# Side-chain replacements in a minibinder against a HIT domain-containing protein

The target was a HIT domain-containing protein from Candidatus Berkelbacteria.

Target sequence: MDKCLFCQIIEGNLPCEKVLETSHYMAFKDIHPKAPVHVLIVPKRHVERPEELRAEELHDMFLGSEEIAQILGVKETGYRLIFNVGKHAGQEIDHVHLHLLGGAPSGRMF

Starting binder sequence: QLHRRRLSARELRRLFRMVDVLRRHLAQGRSYREARLFADYVIVSAARNFGVPPEAVERFEETLGRRRGESLADLYRAALLLYEAVRELERAQQ

This is the structural model for those sequences.
Amino acid sequence: MDKCLFCQIIEGNLPCEKVLETSHYMAFKDIHPKAPVHVLIVPKRHVERPEELRAEELHDMFLGSEEIAQILGVKETGYRLIFNVGKHAGQEIDHVHLHLLGGAPSGRMF
Amino acid sequence: QLHRRRLSARELRRLFRMVDVLRRHLAQGRSYREARLFADYVIVSAARNFGVPPEAVERFEETLGRRRGESLADLYRAALLLYEAVRELERAQQ
């Protein structure tokens, strides 16, 4: 089966609004943002669930989230980090991604 | 009117490549939901980054809004509409 949407974006075959990139992940703005700041932090390796991430990938993504929050001005006001895992959580692309949401008060947890 | 800026030859090639990426993805027999998200990303990106006419985006949304059954055929039609919109942009710049 050929590459998913996020793989195509990471490989440069589709455009994105890139925020940050390391050897482990690419972070780019969600095309349908749910908050004034909404970034997807996506590992470059195609893995479907967060427990499949290597320790260095997960660590880099979490440190990256703080750096992105600072770049986008939500570090001090606060931001939410979410993995949506599986269909009941609303995951429709089987490539793990970490949502960073901020820039306004958060809504309900669930 | 809002999409009247001229695109460079490089930008036009990128836009045609995006359409081709979409068509290849749709041909792979993926689930409608995955295919719909992919198509949405390509069409919205084409409009936002290259000024593809909003009429093409509206026709895509109208085609999908008319059908309650989830159909890959509608996504293929939407991909063709996007392709034709890009061809029209190319012709308009001649």

All structures and binding outcomes described here were predicted by computation, and none was measured in an assay.

## 1. R14K+R33Q+F38Y

The binder carrying R14K+R33Q+F38Y was predicted to fall far short of the running best, here the starting design. In helix 2, F38 had rested against target L5, Q8 and L14, and R33 had formed a salt bridge with target E92; R14, in helix 1, had only grazed target P15. The variant could not be placed reliably on the target. A lost charge pair or a hydroxyl in a largely nonpolar site might have contributed, but the replacements were not separated.

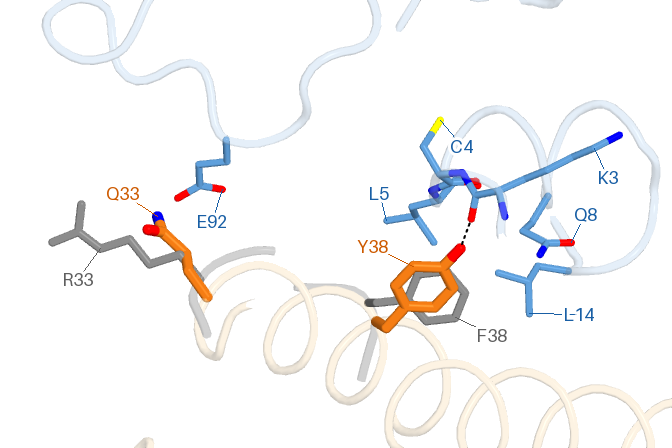
F38Y and R33Q near target L5, Q8, L14 and E92, with old side chains in gray, new ones in orange and target residues in blue. Only one of the repeated predictions is pictured each time, with dashes for its possible hydrogen bonds; some don't hold up in repeat predictions, and the text doesn't count them.

## 2. E61M

Computationally, the E61M variant bound unfavorably compared with the running best. Neither glutamate nor methionine at this helix 3 position made lasting contact with the target. Binder V42 lost its contact with target L14, which suggested an indirect effect, although the cause was unclear.

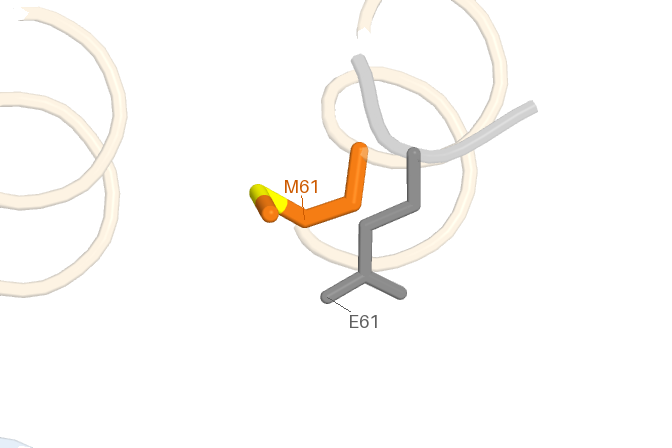
E61M, with no target residue close enough to be drawn.

## 3. R30E

R30E gave weaker predicted binding than the running best. Binder R30, in the loop between helices 1 and 2, had hydrogen-bonded to the backbone of target D2, whereas glutamate did not engage the target. It lacks arginine's hydrogen-bond donors and may have been repelled by the acidic D2. Binder R33 gained a hydrogen bond to the target E92 backbone, and binder V42 left target L14.

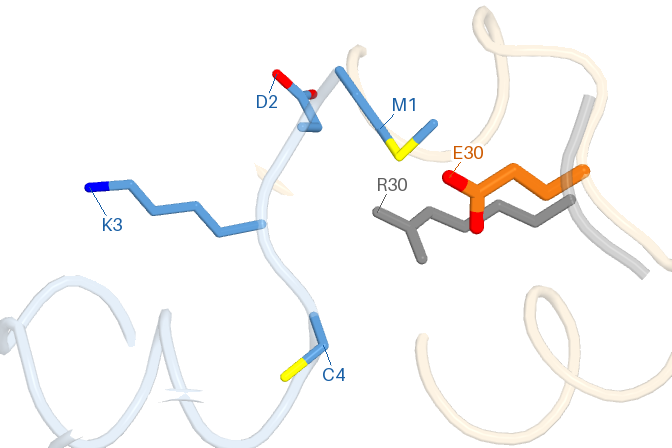
R30E beside target M1, D2, K3 and C4.

## 4. M18I

The M18I variant's predicted affinity sank far below that of the running best. In helix 1, isoleucine lay against target L14 and P15 just as methionine had, and only the contact of binder V42 with target L14 was lost. These contacts did not explain so large a drop. Possibly the β-branched side chain fitted less well than flexible, unbranched methionine.

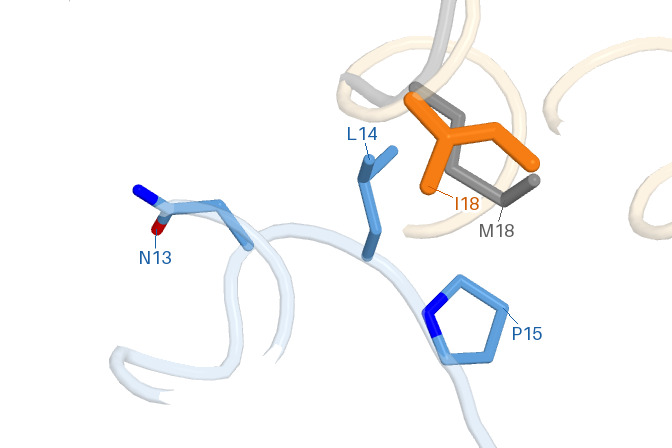
M18I beside target N13, L14 and P15.

## 5. R48W

The binder carrying R48W greatly underperformed the running best in predicted binding. R48, in helix 2, had hydrogen-bonded to the backbone of target I31, and with tryptophan no dependable binding arrangement emerged. A rigid indole probably could not reproduce the reach and hydrogen-bonding geometry of arginine.

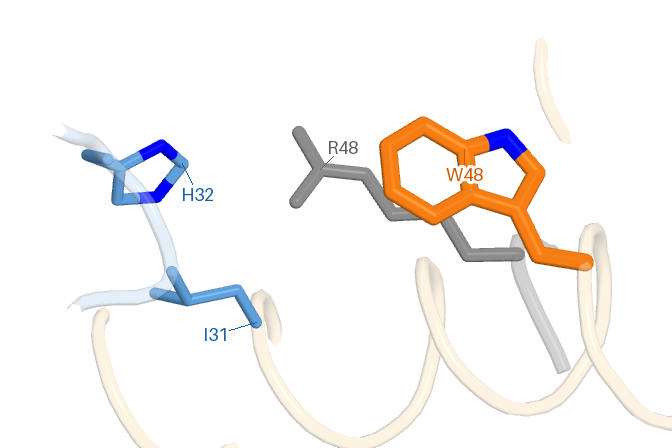
R48W beside target I31 and H32.

## 6. Y41G

In the calculations, the Y41G variant bound very unfavorably compared with the running best. Y41, in helix 2, had nestled among target L5, I9, L14 and I31 while hydrogen-bonding to the backbone of target P15. With glycine, the binder's position became uncertain. Removing the side chain presumably left this hydrophobic site empty and may also have loosened the helix.

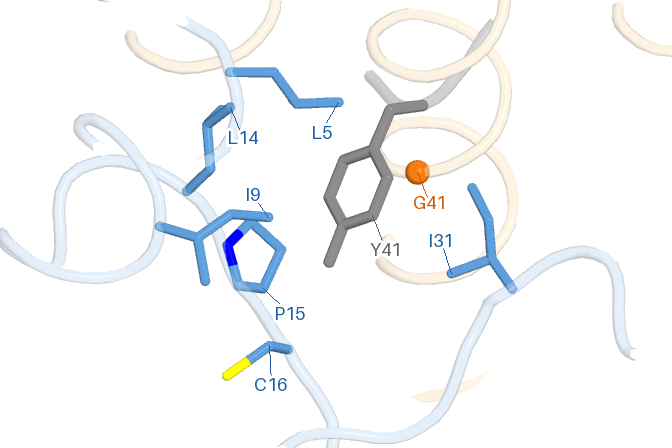
Y41G among target L5, I9, L14, P15, C16 and I31.

## 7. R48A

Against the running best, R48A was predicted to be much weaker. Alanine lost the hydrogen bond to the target I31 backbone, and other helix 2 contacts shifted. Binder Y41 lost both its contact with target L14 and its hydrogen bond to target P15. Binder L37 moved from target E92 to L5, and binder E34 met target I93. Since small and bulky replacements both fared badly, arginine's hydrogen bond probably helped hold the helix in place.

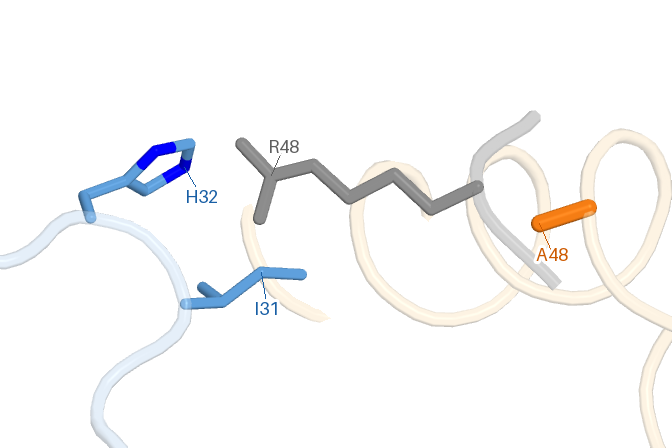
R48A beside target I31 and H32.

## 8. Q28S

The Q28S variant's predicted affinity rose above that of the running best, and the replacement was carried forward. Q28, in helix 1, had lain against target M1 and D2 and hydrogen-bonded to both the side chain and backbone of D2. Serine only brushed D2, so the contacts did not explain the gain. They did suggest that the glutamine's hydrogen bonds to the target's N terminus were dispensable.

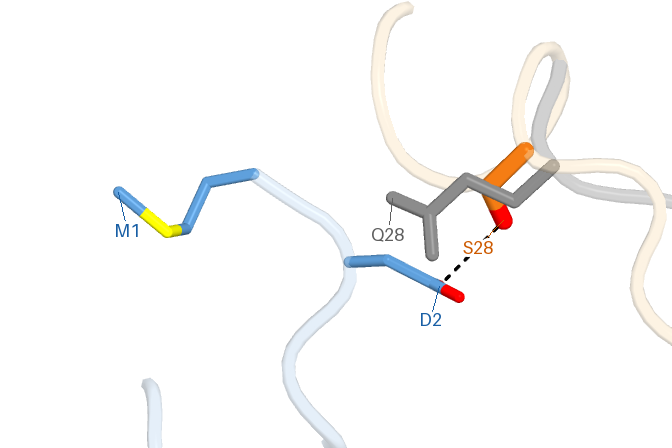
Q28S beside target M1 and D2.

## 9. H25Y+R30E+R33F

The binder carrying H25Y+R30E+R33F was predicted to perform far below the running best, which now contained Q28S. H25, in helix 1, had been in marginal contact with target K3, while R30 and R33 had bonded to target D2 and E92, respectively. No reliable complex was obtained. Losing two arginines beside acidic residues was a plausible cause, but only R30E had been shown to be unfavorable alone.

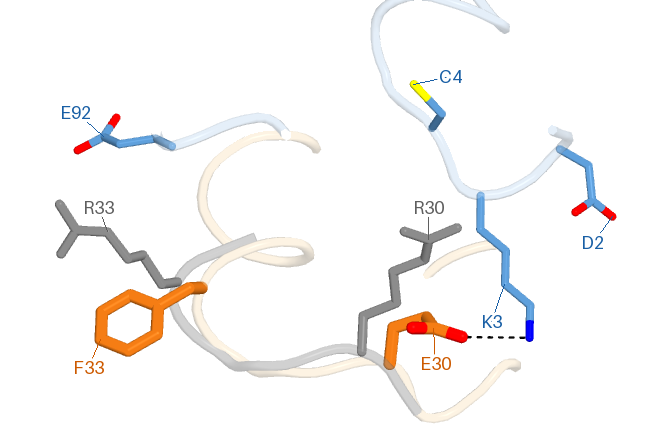
R30E and R33F near target D2, K3, C4 and E92.

## 10. M18A+R30V+N49H

Computationally, M18A+R30V+N49H compared very unfavorably with the running best. Alanine only skimmed target N13, L14 and P15, where methionine had sat firmly against the last two, and valine lost the hydrogen bond to target D2. In helix 2, histidine extended the contact of N49 with target P15 to C16 and E17. Binder R17 and F50 gained contacts with target N13 and P15, respectively, while binder V42 left target L14. The additions evidently did not offset the losses, although no single replacement could be blamed.

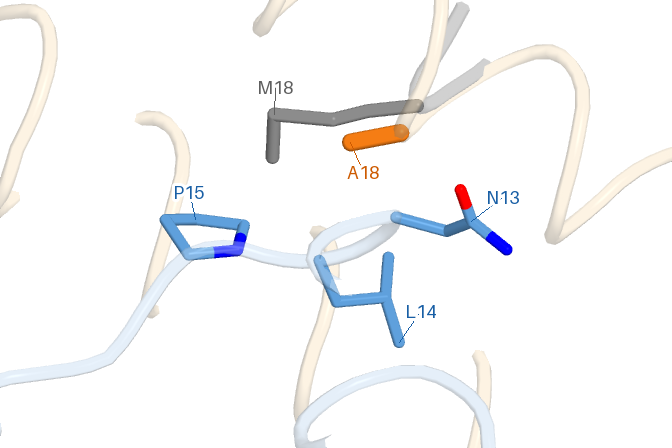
M18A beside target N13, L14 and P15.

## 11. F38V

F38V was weaker than the running best in predicted binding. The binder's phenylalanine had spanned target L5, Q8 and L14, whereas valine made only slight contact with L5. Binder V42 also lost target L14. Hydrophobic character alone therefore seemed insufficient, probably because valine was too short to cover this surface.

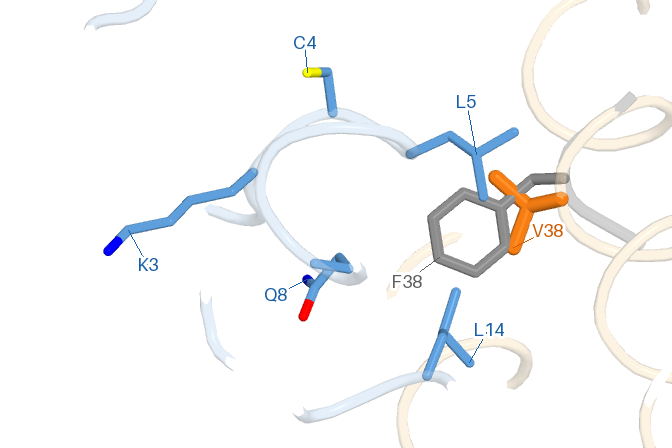
F38V near target L5, Q8 and L14.

## 12. F50I

With F50I, computed affinity sank far below that of the running best. F50, in helix 2, had only grazed target P15, yet the variant had no well-defined position on the target. So slight a contact did not account for the result. The ring may instead have supported the binder's own fold.

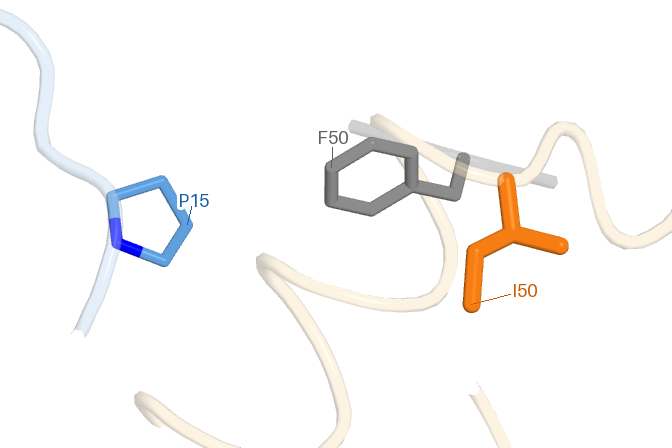
F50I beside target P15.

## 13. Y41R

The binder carrying Y41R was modelled to bind far less well than the running best. No trustworthy arrangement replaced the tyrosine's contacts with target L5, I9, L14, I31 and the P15 backbone. Arginine is long and can donate hydrogen bonds, but its charge was probably ill suited to these nonpolar surroundings. Together with Y41G, this suggested that the site needed an uncharged side chain able to fill it.

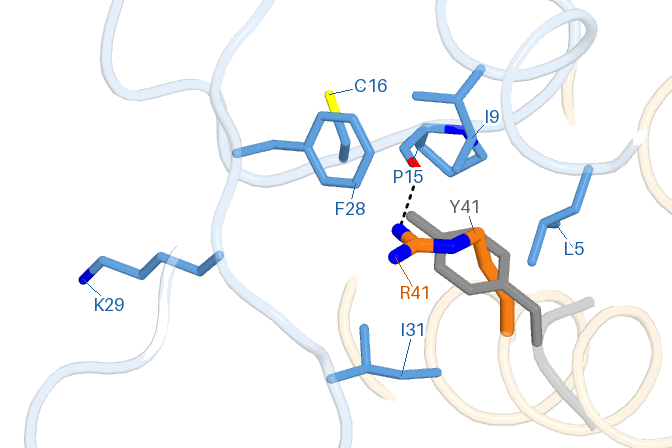
Y41R near target L5, I9, P15 and I31.

## 14. F38K+D40E+F50Y

In the calculations, F38K+D40E+F50Y fared far worse than the running best. All three positions lay in helix 2, where F38 had covered target L5, Q8 and L14, D40 had touched and hydrogen-bonded to target H32, and F50 had skimmed target P15. The variant's placement was uncertain. Lysine brought charge to a largely hydrophobic patch, and the longer glutamate may have misaligned the hydrogen bond, but their effects could not be distinguished.

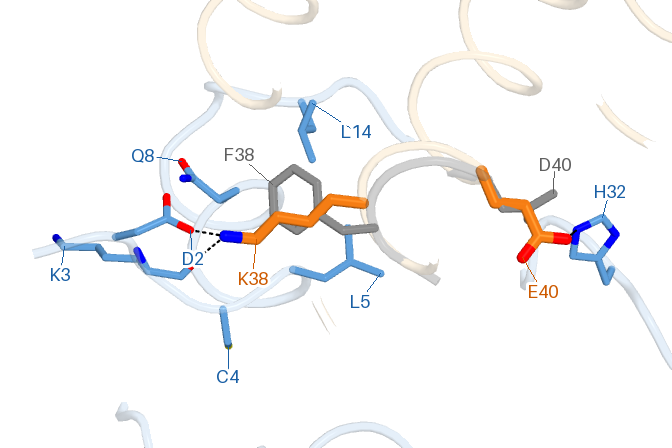
F38K and D40E near target L5, Q8, L14 and H32.

## 15. Y41Q+R48F+N49D

Relative to the running best, Y41Q+R48F+N49D gave much weaker predicted binding. The replacements removed the tyrosine ring from its hydrophobic site, eliminated the hydrogen-bond donor for target I31 and put a negative charge where N49 had met target P15. No credible complex emerged. This agreed with the single replacements at binder positions 41 and 48, while the role of N49D remained unknown.

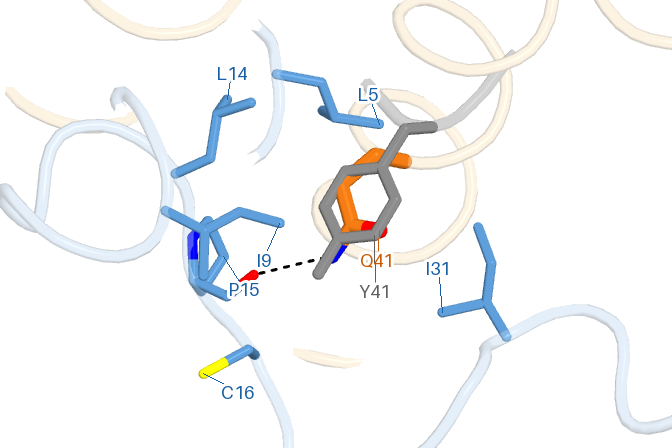
Y41Q among target L5, I9, L14, P15, C16 and I31.

## 16. R14M+L37A+R66A

The R14M+L37A+R66A variant's predicted affinity exceeded that of the running best, and all three replacements were carried forward with Q28S. In helix 2, L37 had leaned on target E92, whereas alanine lightly touched target L5, E92 and I93. Binder position 14 remained peripheral, brushing target G12 and N13 instead of G12, L14 and P15. Position 66, in helix 3, made no lasting target contact with either residue.

Elsewhere, binder R24 gained a salt bridge with target D2, and binder R17 met target N13. Binder S45 lost target P15, and binder E34 came near the like-charged target D94. The smaller residue at position 37 may have let the binder settle differently, but the gain could not be assigned to one replacement.

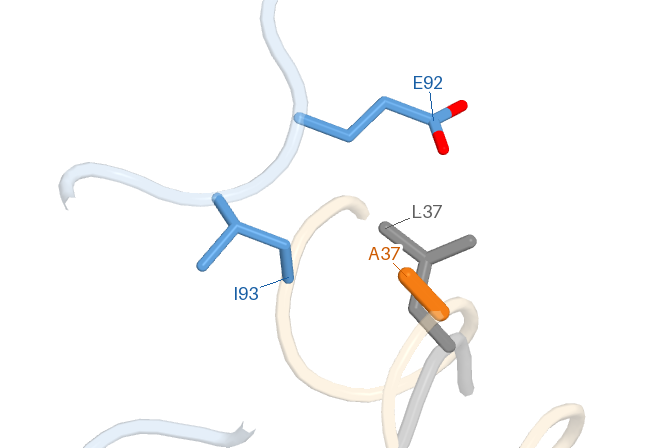
L37A beside target E92 and I93.

## 17. V57A

The binder carrying V57A roughly matched the running best in predicted binding and was not carried forward. Neither side chain at this helix 3 position engaged the target consistently, in keeping with the neutral outcome.

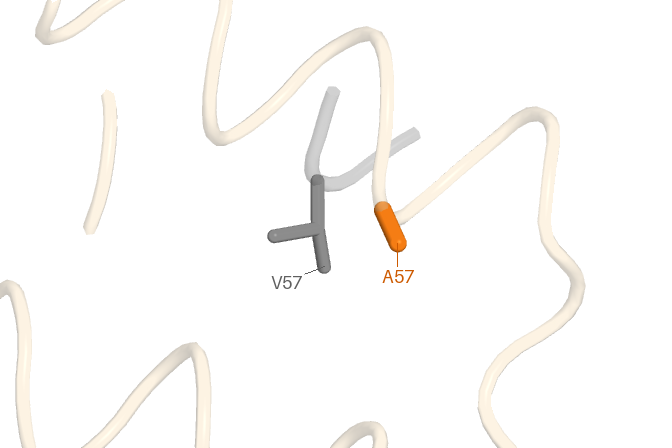
V57A, with no target residue close enough to be drawn.

## 18. R24G+F38M+F50M

Computationally, the R24G+F38M+F50M variant bound much less favorably than the running best. In helix 1, glycine removed the side chain that paired with target D2. Methionines replaced the ring of F38, which by now covered target C4, L5, Q8 and L14, and that of F50, at the edge of target P15. The binder could not be positioned with confidence. Losing the salt bridge, either ring or helix stability might have been responsible.

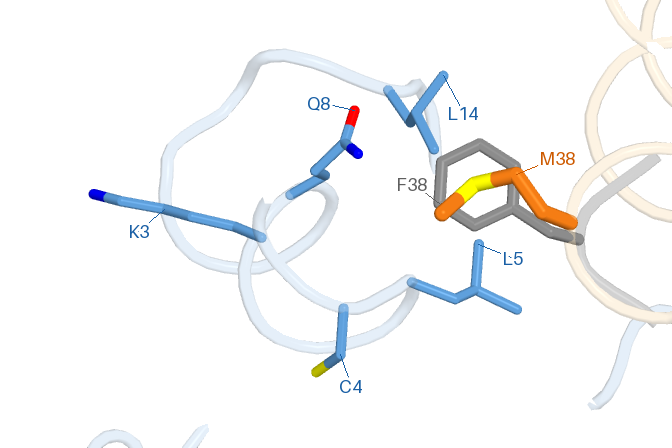
F38M near target C4, L5, Q8 and L14.

## 19. V21Q

V21Q was predicted to bind more weakly than the running best. In helix 1, valine had fitted against target Q8 and L14, while glutamine hydrogen-bonded to Q8 and no longer covered L14. Binder R17 also lost target N13, and the salt bridge between binder R24 and target D2 disappeared. The new hydrogen bond apparently did not compensate for the lost nonpolar contact and these neighboring interactions.

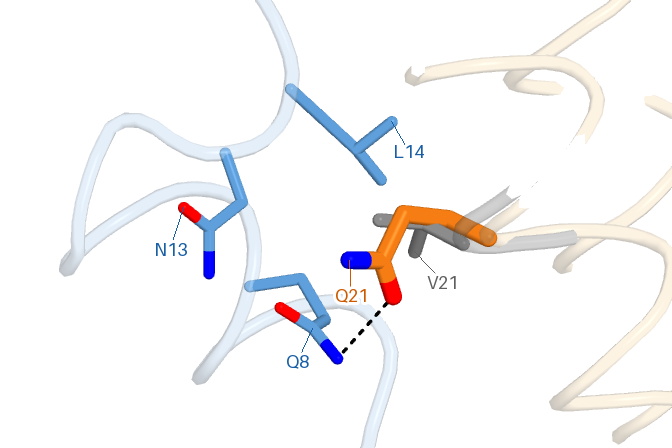
V21Q beside target Q8, N13 and L14.

## Overall best design and the target's preferences

The overall best was variant 16, which carried R14M+Q28S+L37A+R66A relative to the start. It was predicted to bind better than the starting design, with a confidently modelled interface.

Final binder sequence: QLHRRRLSARELRMLFRMVDVLRRHLASGRSYREARAFADYVIVSAARNFGVPPEAVERFEETLGARRGESLADLYRAALLLYEAVRELERAQQ

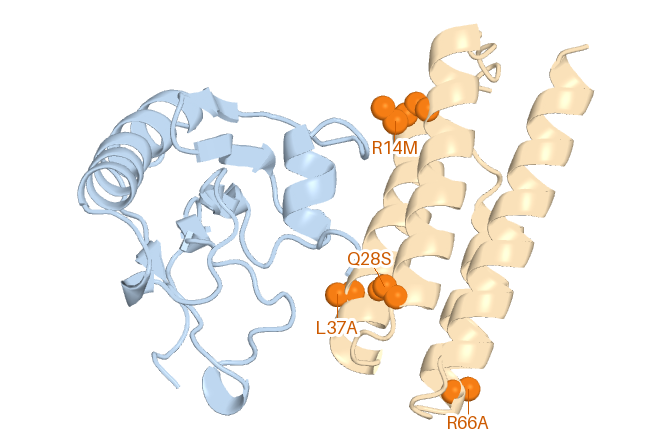
The final complex, with the target in pale blue, the binder in pale orange and side chains that differ from the start as orange spheres.

The predictions favored close coverage of the hydrophobic surface formed by target L5, I9, L14, P15 and I31. Binder Y41 served this surface with an aromatic ring and a hydrogen bond to the P15 backbone. Around it, the preferred binder residues were a large hydrophobic ring at position 38, unbranched methionine at 18 and a compact nonpolar side chain at 21. Binder V42 and V44 added contacts with target L14 and I31, respectively, but were not varied.

At the rim, the predictions favored binder arginines at 48 and 30, hydrogen-bonded to the backbones of target I31 and D2. The final model also paired binder R24 with target D2, D40 with target H32 and R33 with target E92, although none of these was tested alone. Small residues suited binder position 28 and, in combination, position 37.

The calculations argued against emptying or charging position 41, shrinking 38, β-branching at 18, a polar residue at 21, an acid at 30 and replacing R48. Binder F50 and E61 were also better left unchanged despite little or no target contact, so a residue's contacts were an incomplete guide to its predicted importance.